# Substitutions in a nanobody against a Lactobacillus DUF1659 protein

The target is a DUF1659 domain-containing protein from Lactobacillus.

Target sequence: MKILSAFTGRKMTVSYMVDGEEKKKSFSLAHVKQDASYENIYTVAQALGSLVNGTVVGTQVSDTNIIDADGE

Starting nanobody, numbered sequentially along the chain: EVQLVESGGGVVQPGRSLRLSCAASGFTFSNYGMHWVRQAPGKGLEWIGNILPIGLTYYNPSLKSLVTISRDDSTNTLYLQMNSLRAEDTAIYYCARDSPDHISINGVSEDAYWGKGTLVTVSS

The two are predicted to dock like this:
């Protein structure tokens, strides 16, 4: 039995706060390149946070892979 | 309360164009990012693209030459223009709204609010 795997996507999620608002907000980007460095991801998160007048309080990366037990 | 109603689906011949509409109600449409997603028979969900509250659009790279997303905040309507339709474009097409206090860019989140879909069949 062979295990096959395929990367299907990387998503980044940025949590932020806006002055005068009590609720934490977030945005996420799908289709982040698998080989994007965490330094570059963090830089993008900070830039997008400032675009929405937000103070970034968290940056998360999630990777998705499909795995299957098939020799095809 | 919150409602998303897709329309404009039906049977179309290959090579034709089609515009789908999504009528929104029960929330402040202009404050939300909106998405189009499709599901072909027997397949998983395929994200088509989204449009931000500020009007910027992002598309699935494999579809971006074939589709255009727009919004009309004065009529609370989201649009999907599809050109040069092929049999493989046969699917149920859904509009979806981002969850409150969240903007999903380049993909729809699992906790988005979904419409019921409209069927597009591309057949000769």
């Amino acid at each position: 039995m062979k295990i096959l795997s395929a990367f299907t996507g990387r998503k980044m999620t940025v949590s932020y706060m806006v002055d005068g608002e009590e609720k934490k907000k977030s945005f996420s980007l799908a289709h982040v390149k698998q080989d994007a460095s965490y330094e570059n991801i963090y830089t993008v998160a900070q830039a997008l946070g400032s675009l929405v007048n937000g103070t970034v309080v968290g940056t998360q990366v999630s990777d998705t892979n499909i795995i299957d037990a098939d020799g095809e | 309360e919150v409602q998303l109603v897709e329309s404009g689906g039906g049977v179309v011949q290959p090579g034709r164009s089609l515009r789908l509409s999504c009528a929104a109600s029960g929330f402040t449409f202009s404050n939300y990012g909106m998405h189009w997603v499709r599901q072909a028979p027997g397949k998983g969900l395929e994200w088509i693209g989204n449009i931000l509250p500020i009007g910027l659009t992002y598309y699935n790279p494999s579809l971006k030459s074939l589709v255009t997303i727009s919004r009309d905040d004065s009529t609370n309507t989201l649009y999907l223009q599809m050109n040069s339709l092929r049999a493989e474009d046969t699917a149920i097409y859904y509009c979806a709204r981002d969850s409150p206090d969240h903007i999903s860019i380049n993909g729809v989140s699992e906790d988005a609010y979904w419409g019921k879909g409209t069927l597009v069949t591309v057949s000769s």

All structures and changes in binding described here are computed predictions, and none has been measured.

1. H102L and G107I alter the binder's CDR3 loop. His102 hydrogen-bonds to target Ser26 and Ser28 and packs against them and Phe27, while Gly107 only grazes target Ala30. Versus the starting design, the pair is predicted to bind worse. No reliable pose emerges. Leucine cannot make histidine's side-chain hydrogen bonds, which may matter, though the added bulk at 107 could also contribute.

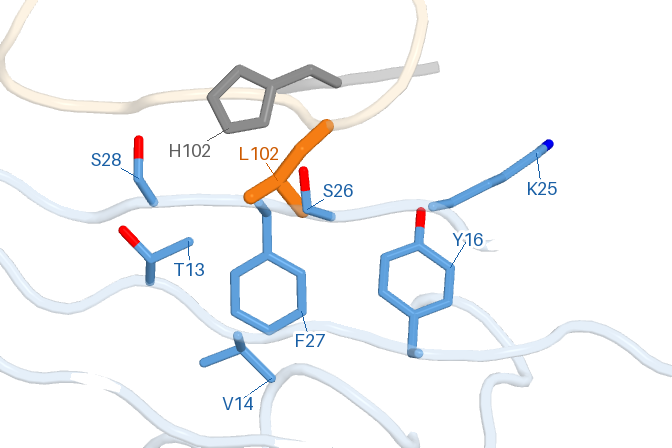
H102L overlaid on the earlier pose near target Ser26, Phe27 and Ser28, with the old side chain gray, the new one orange and target residues blue. Here and below, any dashes link polar atoms that lie close in one sampled model; only those that persist from model to model count as bonds in the text.

2. I103L changes a binder residue whose backbone hydrogen-bonds to the backbone of target Ser26 and Ser28, in a strand. Here the modelled binding is stronger than that of the starting design, and this variant becomes the current lead. Leu103 keeps those bonds and packs against target Phe27, as binder Ile105 now does too. Moving the side-chain branch away from the backbone probably gives a better fit against the aromatic ring.

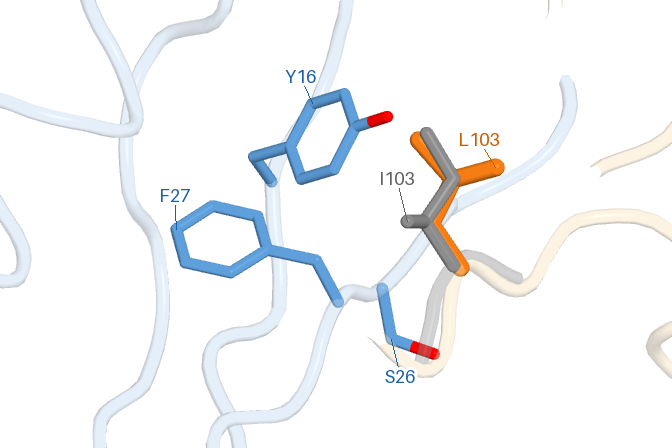
I103L beside target Tyr16, Ser26 and Phe27.

3. D101Q comes with L103V. In the current lead, Asp101 rests against target Lys25 and pairs its backbone with Ser26, and binder Leu103 contacts target Phe27. The variant shows much poorer predicted binding. It cannot be placed on the target with confidence. Valine may be too short to cover the ring, and glutamine removes a negative charge near target lysines, but the two effects are not separated.

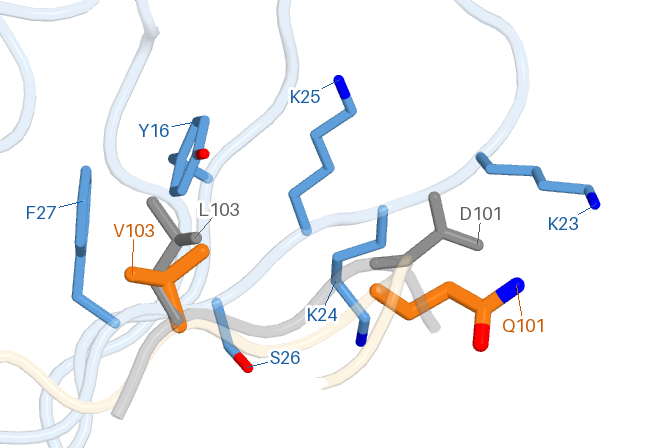
D101Q and L103V with target Lys23, Lys25, Ser26 and Phe27.

4. H102A and N106R replace the histidine lying along target Ser26 to Ser28 and an asparagine that packs against target Leu29 and Ala30, hydrogen-bonding to the latter's backbone. Versus the current lead, this design is expected to bind far worse. Its pose is uncertain. Alanine removes the imidazole ring, and arginine may be too long for the asparagine's site.

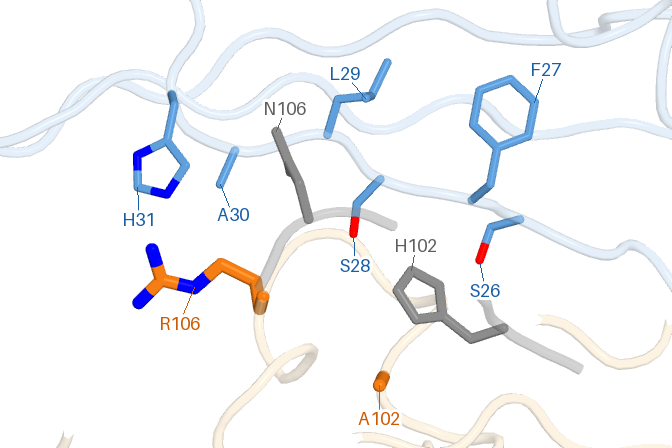
H102A and N106R overlaid on the earlier pose, along target Ser26 to His31.

5. H102N is paired with S104H. Binder His102 bonds to target Ser26 and Ser28, whereas binder Ser104 only brushes the latter. Computed binding for this pair is much weaker than that of the current lead. There is no dependable structure to inspect. Asparagine can hydrogen-bond but perhaps lacks the ring's reach and packing surface, and a histidine at 104 may carry its own cost.

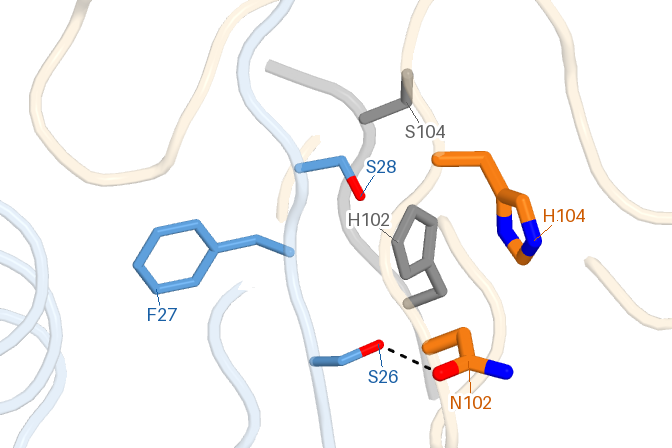
H102N and S104H next to target Ser26, Phe27 and Ser28.

6. H102T and L103M change neighbouring binder residues that both touch target Phe27. The variant shows far poorer binding in the prediction. No clear binding mode is found. Threonine is short and methionine more flexible than leucine, so either could loosen the fit around the ring.

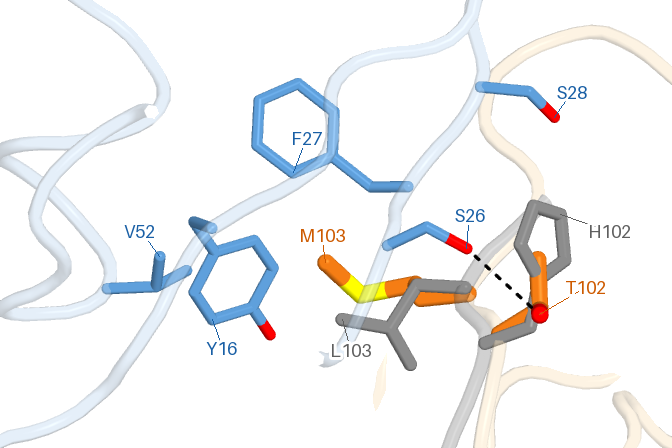
H102T and L103M among target Tyr16, Phe27, Ser28 and Val52.

7. L103I and I105V exchange one aliphatic side chain for another at each site. Binder Leu103 lies against target Phe27, and binder Ile105 touches target Phe27 and Leu29 while pairing its backbone with Ser28. Versus the current lead, the pair is modelled to bind much worse. Its contacts cannot be assigned reliably. L103I reverses the gain of design 2, and the smaller valine plausibly thins the hydrophobic contact further.

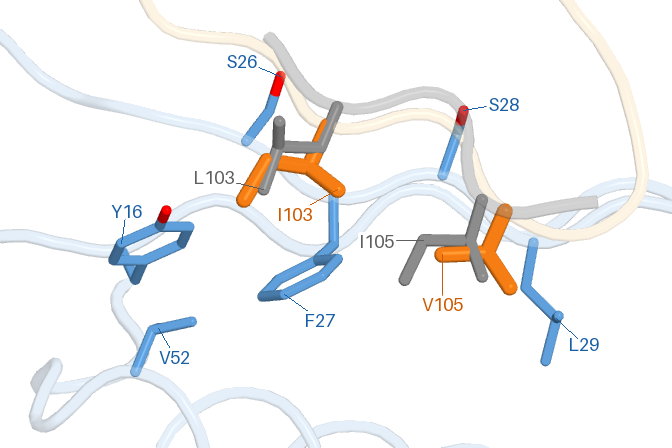
L103I and I105V with target Tyr16, Phe27, Leu29 and Val52.

8. L103I now accompanies N106G, changing the leucine on target Phe27 and removing the side chain on target Leu29 and Ala30. Predicted binding here is weaker than that of the current lead. Ile103 keeps its backbone bonds and touches Phe27, but binder His102 and Ile105 lose their packing on that ring. Gly106 gives up the asparagine's contacts and bonds through its backbone to target His31, while binder Ile105 gains a backbone bond to target Ala30. The new bonds apparently do not repay the lost packing.

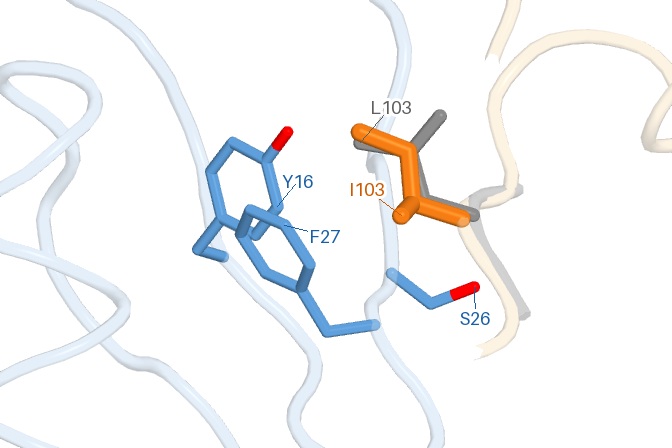
L103I near target Tyr16, Ser26 and Phe27.

9. L103Y alone replaces the leucine that pairs with the target strand and packs against its Phe27. The variant shows much poorer computed binding. It has no trustworthy pose, but the loss belongs to this one substitution. A large, rigid ring with a polar hydroxyl probably does not fit the space that leucine occupies.

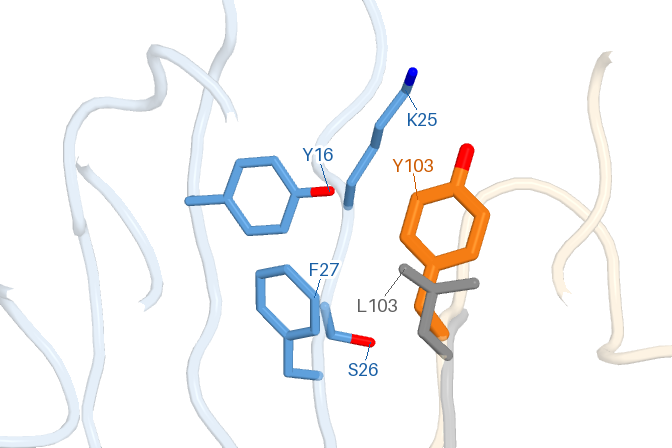
L103Y with target Tyr16, Lys25, Ser26 and Phe27.

10. H102T returns with S104N. The histidine spans target Ser26 to Ser28, and the serine makes only slight contact with target Ser28. Versus the current lead, this design is predicted to bind far worse. Its placement is unresolved. Threonine has now fared badly alongside two different substitutions, suggesting that a small hydroxyl side chain cannot stand in for the histidine.

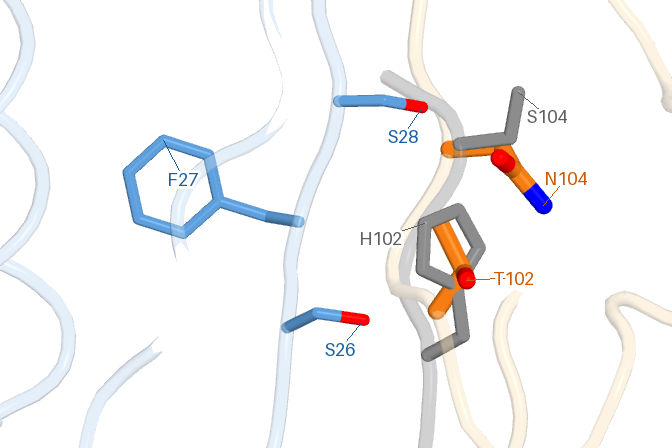
H102T and S104N overlaid on the earlier pose beside target Ser26, Phe27 and Ser28.

11. H102E and L103I alter the residues that bond to target Ser26 and Ser28 and pack around Phe27. The expected binding of this variant is far weaker than that of the current lead. No convincing complex forms in the model. Isoleucine is already the less favored residue at 103, and glutamate may add to the cost by putting a flexible, charged group where a flat ring sat.

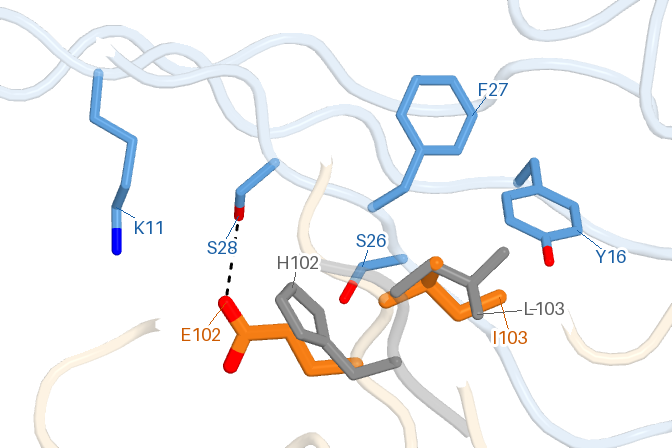
H102E and L103I with target Lys11, Tyr16 and Ser26 to Ser28.

12. H102M and N106L put hydrophobic side chains in place of the histidine on target Ser26 and Ser28 and the asparagine on target Leu29 and Ala30. The variant shows much poorer modelled binding. The pose is again doubtful. Neither new side chain can reproduce the old hydrogen bonds, so nonpolar bulk seems insufficient at one or both sites.

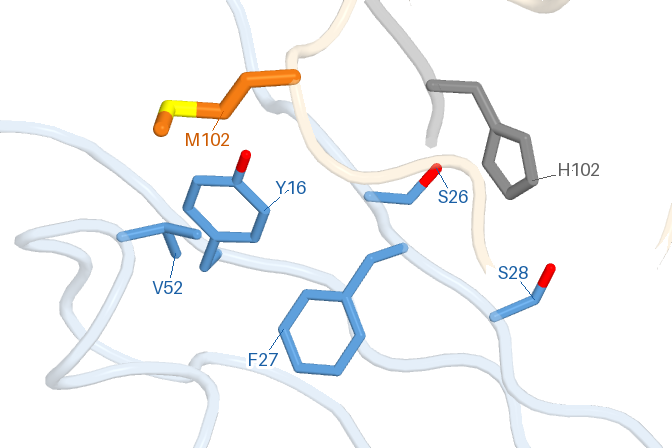
H102M overlaid on the earlier pose near target Tyr16, Ser26, Phe27 and Ser28.

13. Y58F in CDR2 and S109G in CDR3 change binder residues with no persistent target contact. Versus the current lead, the pair is predicted to bind far better, and both substitutions are carried forward with I103L. Neither Phe58 nor Gly109 makes a steady contact either, so the contacts do not explain the gain. Glycine might ease the loop into its bound shape, or phenylalanine might alter packing within the binder, but neither can be credited alone.

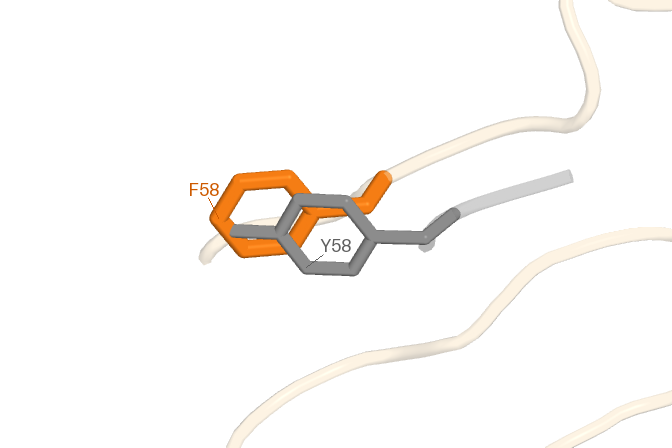
Y58F, with no target residue near enough to be drawn.

14. S104E and I105L replace the serine that skims target Ser28 and the isoleucine against target Phe27 and Leu29. Computed binding is stronger than that of the current lead, and this design takes its place. Glu104 forms a salt bridge with target Lys11. Leu105 keeps the Phe27 packing and the backbone bond to Ser28, though not the Leu29 contact. Binder His102 trades its hydrogen bond to target Ser28 for one to the Ser26 backbone. The charge pair is a plausible source of the gain, although its effect is not isolated.

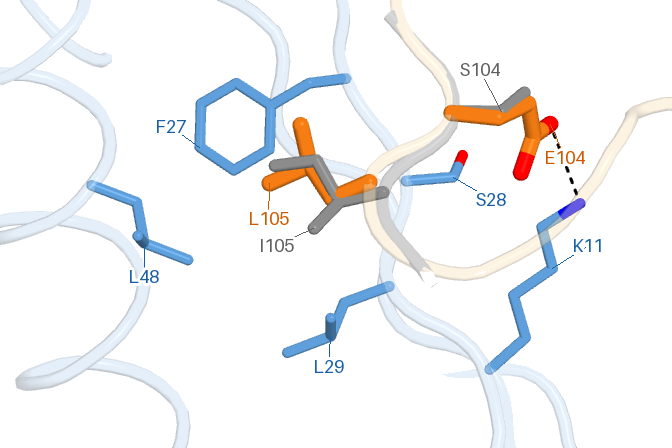
S104E and I105L with target Lys11, Phe27, Ser28, Leu29 and Leu48.

15. H102Y and E104W introduce large aromatics in place of the histidine on target Ser26 and Phe27 and the glutamate paired with target Lys11. The variant shows far poorer predicted binding. No pose is well supported. Tryptophan cannot keep the salt bridge, and either ring may crowd the target strand.

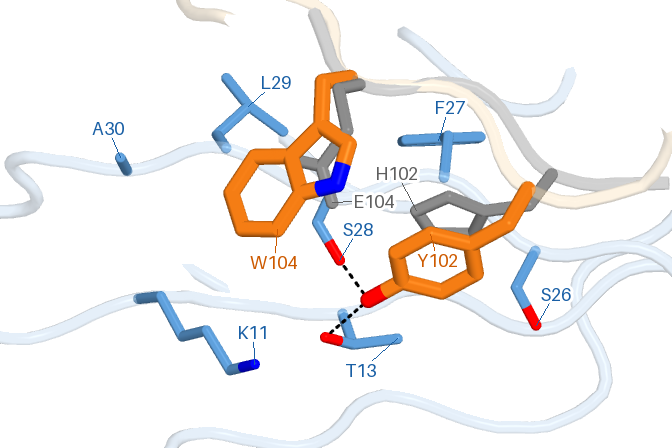
H102Y and E104W near target Lys11, Thr13 and Ser26 to Ala30.

16. H102D and N106D place carboxylates at the binder positions that hydrogen-bond to target Ser26 and to the backbone of target Ala30. Versus the current lead, the pair is expected to bind much worse. The modelled complex is too uncertain to read. Aspartate's side chain normally cannot donate a hydrogen bond, and burying its charge against these neutral residues is likely to be costly.

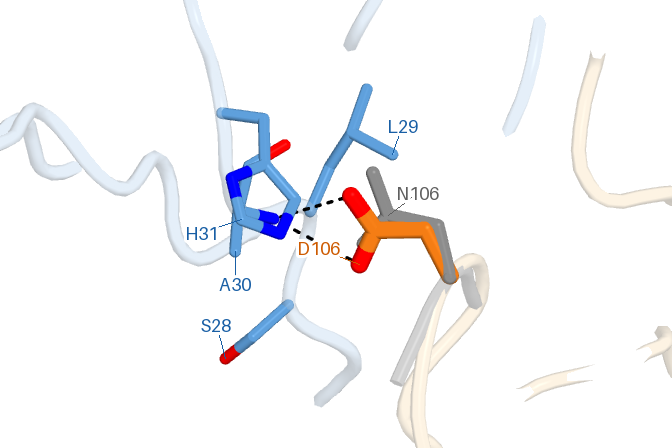
N106D beside target Ser28, Leu29, Ala30 and His31.

17. L103I and N106G, the pair from design 8, are applied to the current lead, where Leu103 still contacts target Phe27 and Asn106 contacts target Leu29 and Ala30. Predicted binding is far weaker than that of the current lead. Ile103 retains the backbone bonds and Phe27 packing, and the Gly106 backbone bonds to target His31. Binder Leu105 gains a backbone bond to target Ala30 and packing against Leu48. Losing the asparagine's contacts and leucine's shape may outweigh these additions, though the contacts do not account for so large a drop.

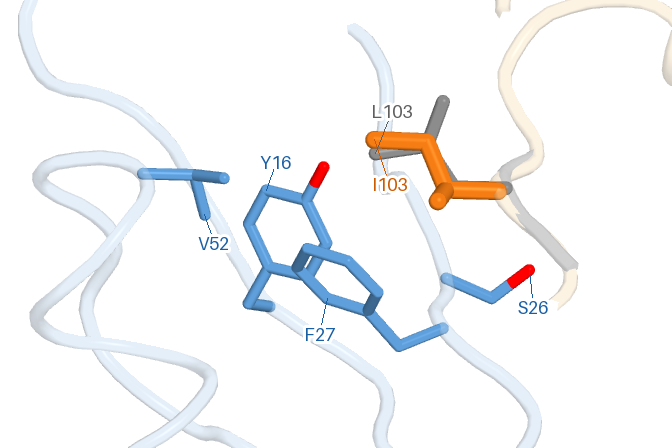
L103I with target Tyr16, Ser26, Phe27 and Val52.

The best design overall is design 14, which carries Y58F, I103L, S104E, I105L and S109G. It is predicted to bind far better than the start, and its interface is modelled with confidence.

Final sequence: EVQLVESGGGVVQPGRSLRLSCAASGFTFSNYGMHWVRQAPGKGLEWIGNILPIGLTFYNPSLKSLVTISRDDSTNTLYLQMNSLRAEDTAIYYCARDSPDHLELNGVGEDAYWGKGTLVTVSS

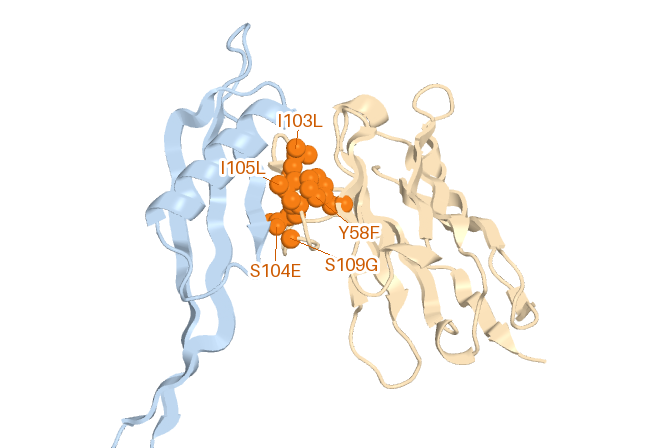
The final complex, with the target pale blue, the binder pale orange and the side chains that differ from the start as orange spheres.

For this target, the predictions favor a CDR3 that runs along the strand from Ser26 to Ala30, held by backbone hydrogen bonds from binder positions 101, 103 and 105. The preferred side chains are histidine at 102, combining hydrogen bonds to target Ser26 with ring packing, and leucine at 103 against target Phe27. Leucine or isoleucine at 105 covers the same ring. Glutamate at 104 pairs with target Lys11, and asparagine at 106 meets target Leu29 and Ala30. From CDR2, Ile54 and Leu56 add hydrophobic contacts with Val52 and Leu51, respectively, in a target helix, although neither binder position is varied. Binder Phe58 and Gly109 are favored together despite lacking steady target contacts.

The predictions disfavor tyrosine or isoleucine at binder position 103. Every design that replaces His102 or Asn106 also fares worse, as do those with Gln101 or with valine at 103 or 105, but these substitutions always come with another, so their individual costs remain uncertain. Extra backbone hydrogen bonds do not appear to make up for poorer side-chain fit along this strand.